Researcher: The target is a bacterial integron gene cassette protein, with this sequence: MPIIDESNLLSAEEKETYGKLLKIHGHKHEHFLLEIYEDQGSMDMNDLSYVVIINTKATHIKHQKTKTYRSRAGSGSWLAEFEKDLKNGFFNRT

The starting nanobody is: EVQLVESGGGLVQPGRSLTLSCAASGFISEPILMTWYRQAPGKQRELVAFISSSGTYYADSVKGRFTISRDNAKNSIYLQMNSLRPEDTALYYCAAYARVSPSSFRTAWYWGQGTQVTVSS

Structure prediction before any mutation:
């Protein structure tokens, strides 16, 4: 399963759910490329914390369809948006 | 300017081998994916193989017969096609998925013109 996550930004649970969503919606995991990269995070000096925003970019390699999802690191909220696009046929052949 | 130039196609008998080459130039960084697609007359284009930093992929119809490889010194990828069958007859395209600038995660697909492979007696 081609996942490019050099900074290890996705959790094992997120990766597992991603694979399950592909199976449920009739997609092979080897047909999708997932690229994860950090958007510029910010330090909140008032509470001394960092907000890490990630971009998860999904590409159907055969159909050359690409969509990028923004989420907070660890939240997994991008998975719901990704599933909507699978259901709505965004990644299908045009 | 980005260029992909395929070569190595031809007419061969079933059971023989061919090596396709794809020479790449003009990329600002190493492509994320280098791919081979093929399209036979009257059929949809199909993904044959790709290579990335995380590994290789092969379509089920070519597994065990075809091998994709990369030579970074020559900026080239190859498709070694062994045990060729008539159903492998197609126009074979090299394609790359790469970043458009060194400071951006924006990407694009780049295509070669294709090289014809014909497998017949």
């Amino acid at each position: 399963m081609p996942i490019i996550d050099e900074s290890n930004l996705l959790s094992a649970e997120e990766k597992e759910t991603y694979g399950k969503l592909l199976k449920i919606h009739g997609h092979k995991h080897e047909h999708f490329l997932l690229e994860i990269y950090e958007d510029q995070g910010s330090m909140d000096m008032n509470d001394l914390s960092y907000v890490v925003i990630i971009n998860t970019k999904a590409t159907h390699i055969k159909h050359q369809k690409t969509k990028t999802y923004r989420s907070r690191a660890g939240s997994g909220s991008w998975l719901a948006e990704f599933e909507k696009d699978l259901k709505n046929g965004f990644f299908n052949r045009t | 300017e980005v260029q992909l130039v395929e070569s190595g196609g031809g007419l061969v008998q079933p059971g023989r081998s061919l090596t396709l080459s794809c020479a790449a130039s003009g990329f600002i960084s190493e492509p994320i994916l280098m791919t081979w697609y093929r399209q036979a007359p009257g059929k949809q284009r199909e993904l044959v193989a790709f290579i990335s930093s995380s590994g290789t992929y092969y379509a089920d119809s070519v597994k065990g017969r075809f091998t994709i490889s990369r030579d970074n010194a020559k900026n080239s990828i190859y498709l070694q096609m062994n045990s060729l069958r008539p159903e492998d007859t197609a126009l074979y395209y090299c394609a790359a998925y790469a970043r458009v600038s060194p400071s951006s995660f924006r990407t694009a697909w780049y295509w070669g013109q294709g090289t014809q492979v014909t497998v017949s007696s």

Modeller: All structures and binding effects discussed here are inferred by computation, not measured.

Researcher: With each chain numbered sequentially, the first variant carries F105I in the binder's CDR3. Phe105 rests against target Tyr37 and has a backbone hydrogen bond with target Lys57. What happens?

Modeller: The swap is predicted to be severely damaging relative to the starting nanobody, our parent sequence, and no reliable bound arrangement emerges. Isoleucine is also hydrophobic, so the missing ingredient may be a flat ring to lay against the tyrosine.

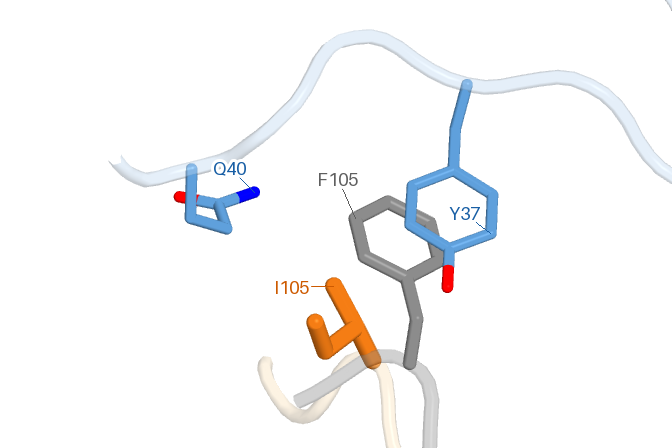
F105I is shown with the old side chain in gray, the new one in orange, and target Tyr37 and Gln40 in blue. In every panel, a dashed line is a polar contact in that particular model; some don't hold up in repeat predictions, and the text doesn't count them.

Researcher: What about I32R in CDR1, where binder Ile32 leans on target Glu35?

Modeller: The modelled interface deteriorates sharply, and the binder cannot be placed with confidence. Arginine could in principle pair with glutamate, but its long, charged side chain may not fit where the compact isoleucine sits.

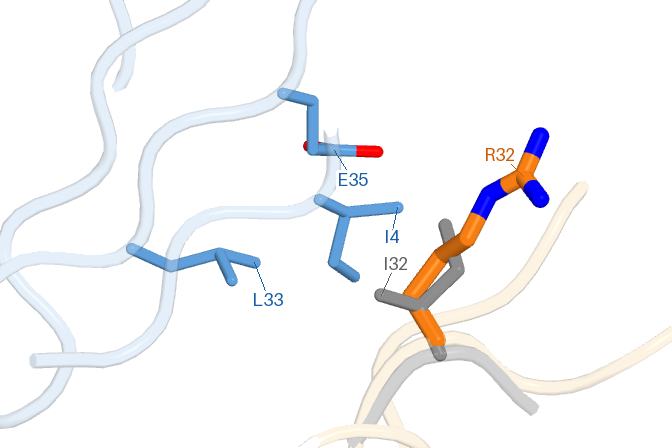
I32R is overlaid on the parent pose beside target Ile4, Leu33 and Glu35.

Researcher: Suppose I32P comes together with S53I. Binder Ile32 has that Glu35 contact, while Ser53 in CDR2 only grazes target Ile4.

Modeller: The pair is predicted to be very damaging, leaving no dependable pose. Proline may distort CDR1, or isoleucine may crowd CDR2, but their effects cannot be separated.

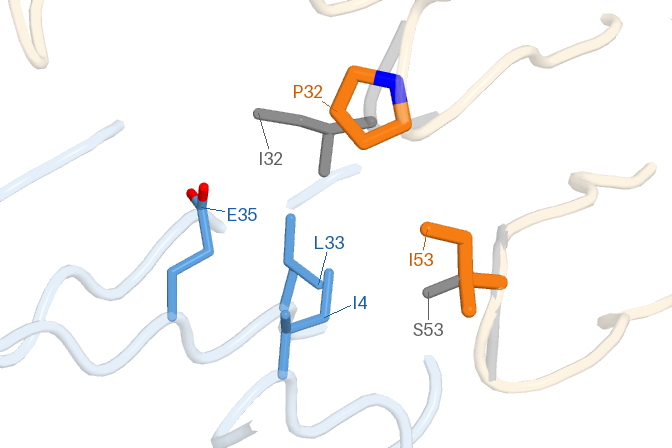
I32P and S53I are superimposed on the parent pose near target Ile4, Leu33 and Glu35.

Researcher: Binder Tyr57, in CDR2, lies against the target's helical Glu30 and His31 and hydrogen-bonds to the latter. How does Y57H fare?

Modeller: Far worse than the parent sequence, with no convincing complex predicted. Histidine is shorter and probably cannot reproduce both tyrosine's packing and the reach of its hydroxyl.

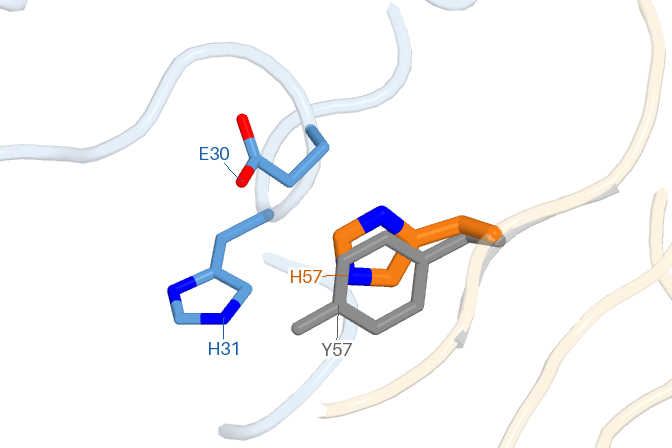
Y57H appears on the parent pose with target Glu30 and His31.

Researcher: And A95D? Binder Ala95, at the base of CDR3, just brushes target Gln64.

Modeller: That is predicted to be highly damaging, and the binder's placement becomes uncertain. A plausible cause is the cost of putting a charge in a partly enclosed spot.

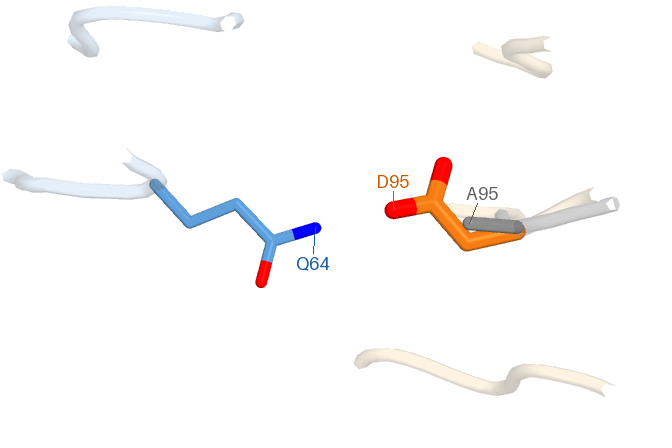
A95D is laid onto the parent pose next to target Gln64.

Researcher: In CDR3, binder Tyr97 contacts target Leu33 and hydrogen-bonds to target Glu35 and Thr59, all on strands. What does Y97H do?

Modeller: The modelled interface deteriorates so much that no trustworthy pose remains. Tyrosine offers a ring to the leucine and a hydroxyl to the polar partners, and histidine likely cannot span that arrangement.

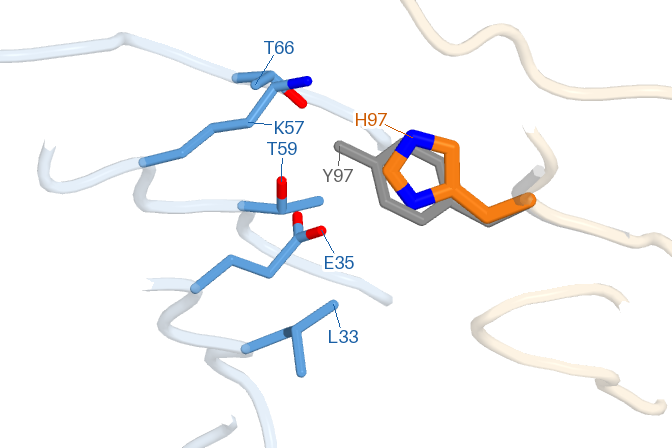
Y97H is overlaid on the parent pose among target Leu33, Glu35, Lys57, Thr59 and Thr66.

Researcher: How about I32K with W109S? Binder Ile32 meets target Glu35, and Trp109 in CDR3 sits against target Gln64.

Modeller: Together they are predicted to be strongly damaging, with no well-defined binding mode. Lysine may share arginine's apparent difficulty at position 32, and serine removes a broad packing surface. Either or both could be responsible.

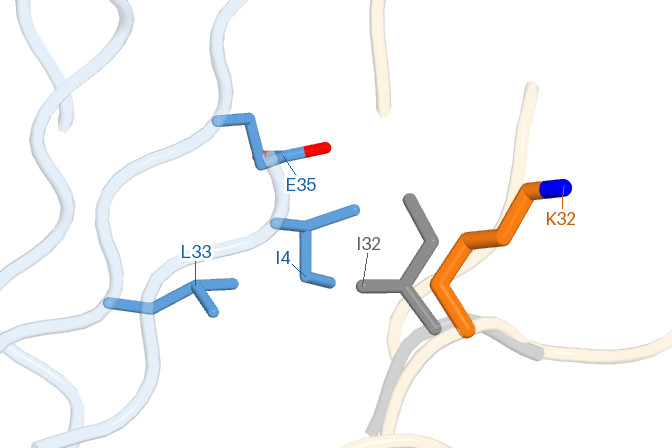
I32K is shown on the parent pose with target Ile4, Leu33 and Glu35.

Researcher: Back at binder Ala95 and its glancing contact with target Gln64, what comes of A95Y?

Modeller: A large deterioration of the modelled interface follows, and the binder finds no clear position. The ring is probably too bulky for this site. The starting nanobody is still the parent sequence.

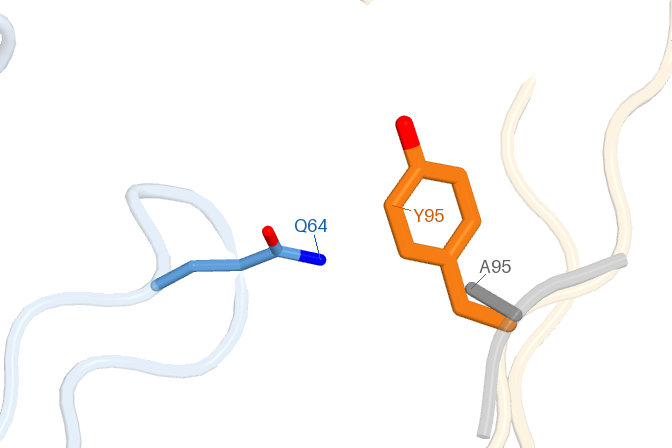
A95Y is superimposed on the parent pose beside target Gln64.

Researcher: Take A95V with F105Y. Binder Ala95 skims target Gln64, while binder Phe105 has its contact with target Tyr37 and backbone bond with target Lys57.

Modeller: The modelled interface improves, and both swaps enter the parent sequence. Val95 and Tyr105 keep their predecessors' contacts, and binder Trp109 now also reaches target Ile61. Valine may fill space modestly while tyrosine preserves the ring, but neither can be credited alone.

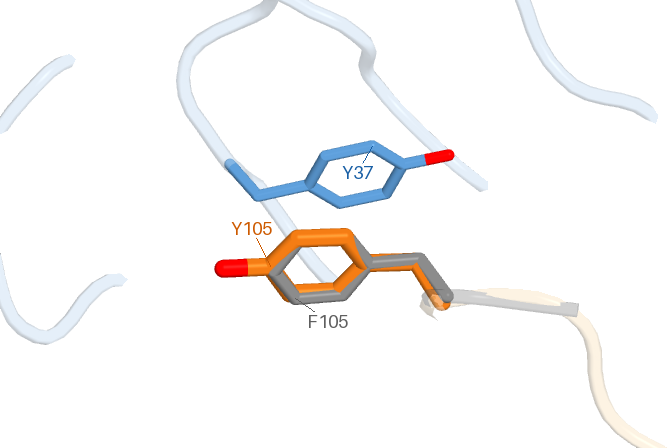
F105Y is shown with target Tyr37.

Researcher: What if Y57M replaces the binder tyrosine that touches target Glu30 and hydrogen-bonds to His31?

Modeller: It is predicted to be severely damaging, yielding no credible pose. Methionine has length but neither a rigid ring nor a hydroxyl, which suggests that hydrophobic bulk alone does not satisfy this polar patch.

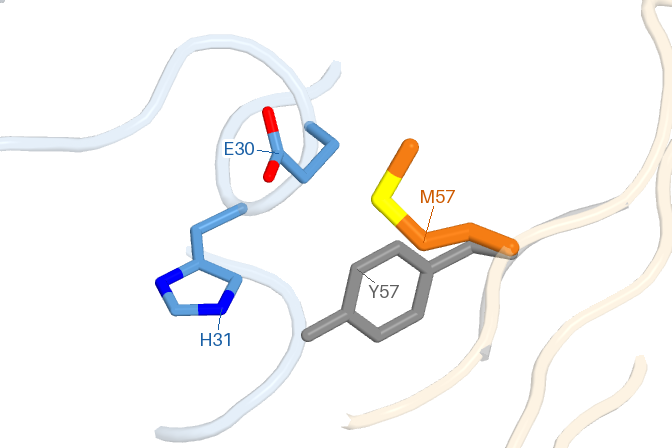
Y57M is laid onto the parent pose by target Glu30 and His31.

Researcher: Binder Tyr105 now lies against target Tyr37, with the backbone bond to target Lys57. How does Y105V compare?

Modeller: The modelled interface deteriorates, although valine retains both interactions, so the contacts alone do not explain it. Taken with F105I, the result suggests that an aromatic face suits target Tyr37 better than a branched aliphatic group.

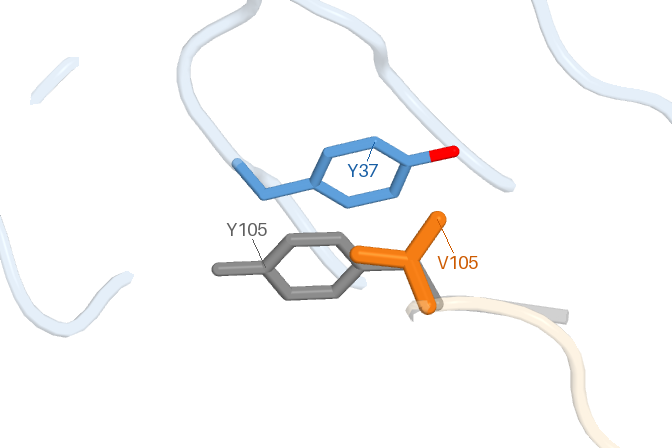
Y105V is shown beside target Tyr37.

Researcher: And W109A, given that binder Trp109 covers target Ile61 and Gln64?

Modeller: This swap is predicted to be very damaging, and the docking becomes unreliable. A methyl group presumably cannot cover the surface that tryptophan does. Here the loss of the large ring is costly even without a change at binder position 32.

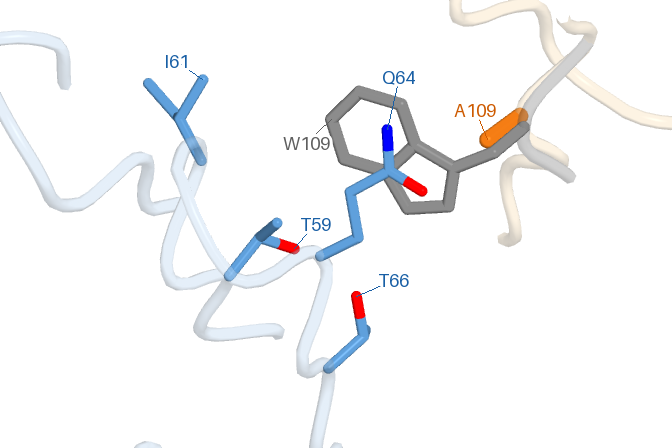
W109A is overlaid on the parent pose with target Thr59, Ile61, Gln64 and Thr66.

Researcher: Binder Ser54, in CDR2, makes only marginal contact with target Pro2. What is the effect of S54V?

Modeller: It is predicted to be strongly advantageous and joins the parent sequence. Val54 nestles against target Pro2, Ile3 and Ile4, and binder Ile32 regains a contact with target Glu35 that has lapsed along the way. This N-terminal stretch of the target is hydrophobic, so valine likely complements it better than a small polar serine.

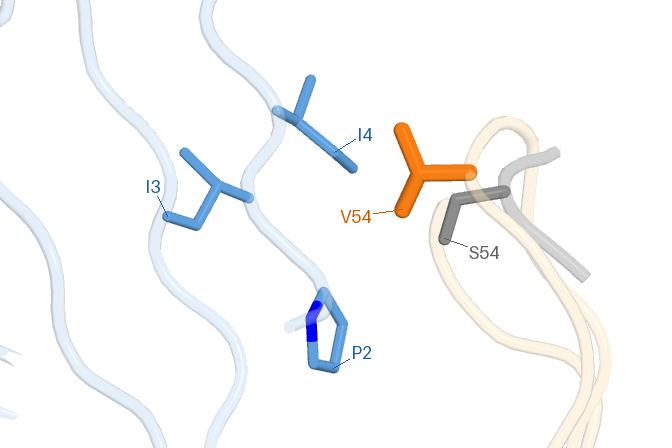
S54V is shown with target Pro2, Ile3 and Ile4.

Researcher: In CDR3, binder Thr107 both touches and hydrogen-bonds to target Lys57. What happens with T107W?

Modeller: The modelled interface deteriorates greatly, leaving the binding geometry unresolved. Tryptophan removes a hydroxyl that can accept a hydrogen bond from lysine, and it probably adds more bulk than the site can hold.

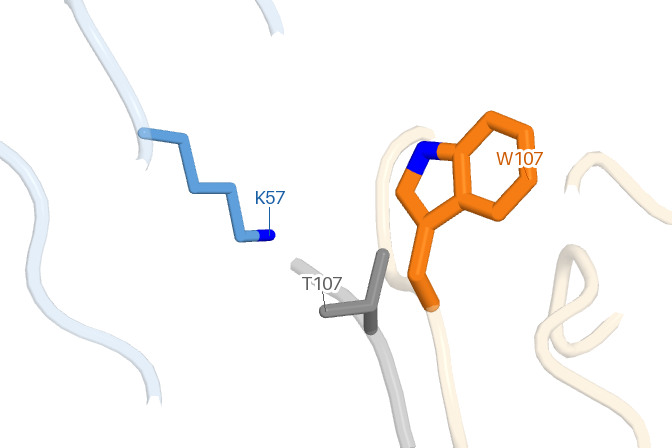
T107W appears on the parent pose next to target Lys57.

Researcher: What about F50W in CDR2, where binder Phe50 rests on target Ile61?

Modeller: The swap is predicted to be advantageous, so this variant becomes the parent sequence. Trp50 keeps the Ile61 contact, extends to target Pro2 and Glu30, and hydrogen-bonds to the Glu30 backbone. The larger ring and its NH donor, which phenylalanine lacks, seem to outweigh the accompanying loss of contact between binder Ile32 and target Glu35.

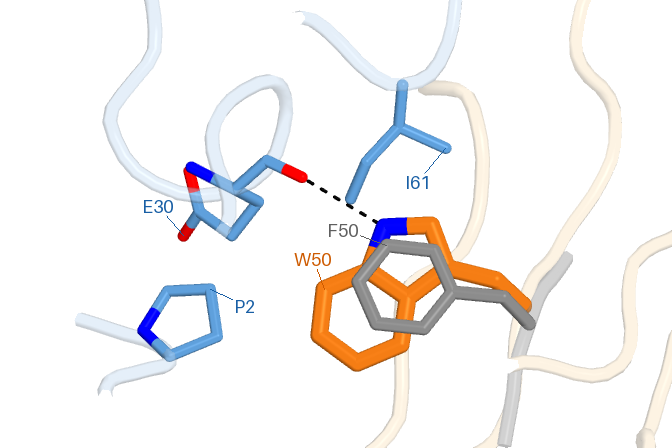
F50W is shown among target Pro2, Glu30 and Ile61.

Researcher: How does Y57H behave in this parent sequence? Binder Tyr57 still lies against target Glu30 and His31, hydrogen-bonding to the histidine.

Modeller: It is predicted to be damaging, though less so than before. A pose survives, with His57 touching target Glu30 but losing His31 and its hydrogen bond. Binder Ile32 meets target Glu35 again, without making up the difference. The swaps adopted in between may hold the binder in place despite the shorter side chain.

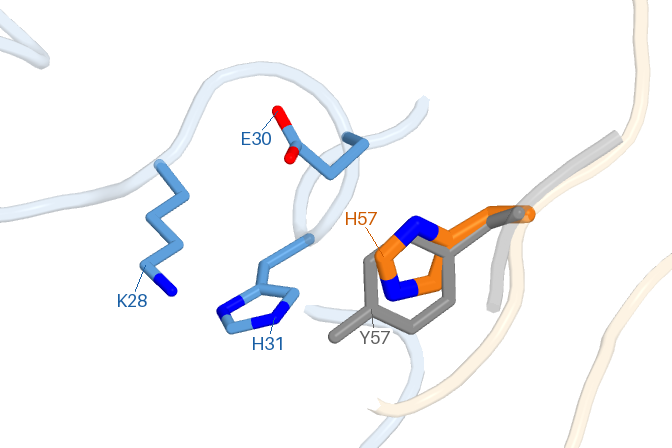
Y57H is shown with target Lys28, Glu30 and His31.

Researcher: Binder Trp50 spans target Pro2, Glu30 and Ile61 and bonds to the Glu30 backbone. What does W50P do?

Modeller: The modelled interface deteriorates sharply, and the binder adopts a different pose. Of those partners, Pro50 keeps only Ile61. Losing the broad ring and its donor is a likely cause, and proline may also strain the local backbone.

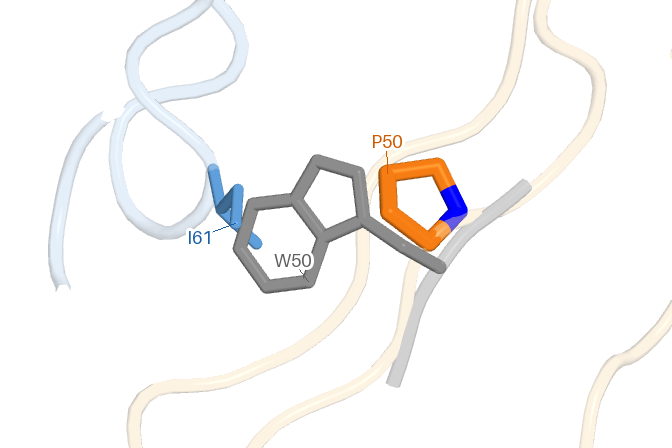
W50P is shown near target Ile61, with the parent binder laid onto the variant's pose.

Researcher: Which variant ranks highest overall?

Modeller: The one carrying F50W, S54V, A95V and F105Y. It ranks far above the starting nanobody, and its interface is predicted with confidence. Its sequence is: EVQLVESGGGLVQPGRSLTLSCAASGFISEPILMTWYRQAPGKQRELVAWISSVGTYYADSVKGRFTISRDNAKNSIYLQMNSLRPEDTALYYCVAYARVSPSSYRTAWYWGQGTQVTVSS

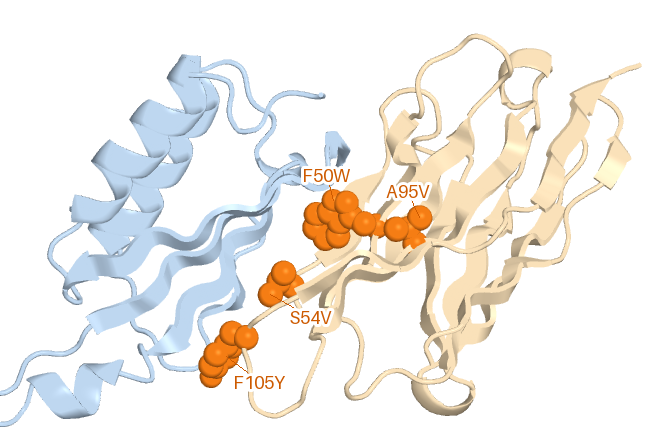
The whole final complex shows the target in pale blue and the binder in pale orange, with side chains that differ from the start as orange spheres.

Researcher: What does this target want from a binder?

Modeller: In CDR2, the predictions favor a compact hydrophobic residue, valine, at position 54 against the target's N-terminus, the swap with the largest predicted gain. They also favor tryptophan at 50, covering target Pro2 and Ile61 while bonding to the Glu30 backbone, and tyrosine at 57 to reach target His31.

In CDR3, they favor Tyr97 for target Leu33, Glu35 and Thr59, an aromatic ring at 105 against target Tyr37, a small hydroxyl-bearing residue at 107 for target Lys57, and tryptophan at 109 over target Ile61 and Gln64. Binder position 95 appears best kept small and uncharged.

The framework also carries part of the modelled interface, though no variant tests it. Binder Tyr37 and Leu47 engage target Ile61 and Lys62, binder Tyr37 and Trp111 bond to target Gln64, binder Asp60 forms a salt bridge with target Lys28, and binder Gln44 and Arg45 meet target Arg93.

The predictions disfavor smaller or non-aromatic replacements for the binder's rings at 50, 57, 97, 105 and 109, large rings at 95 or 107, aspartate at 95, and arginine at 32, even with a target glutamate close by.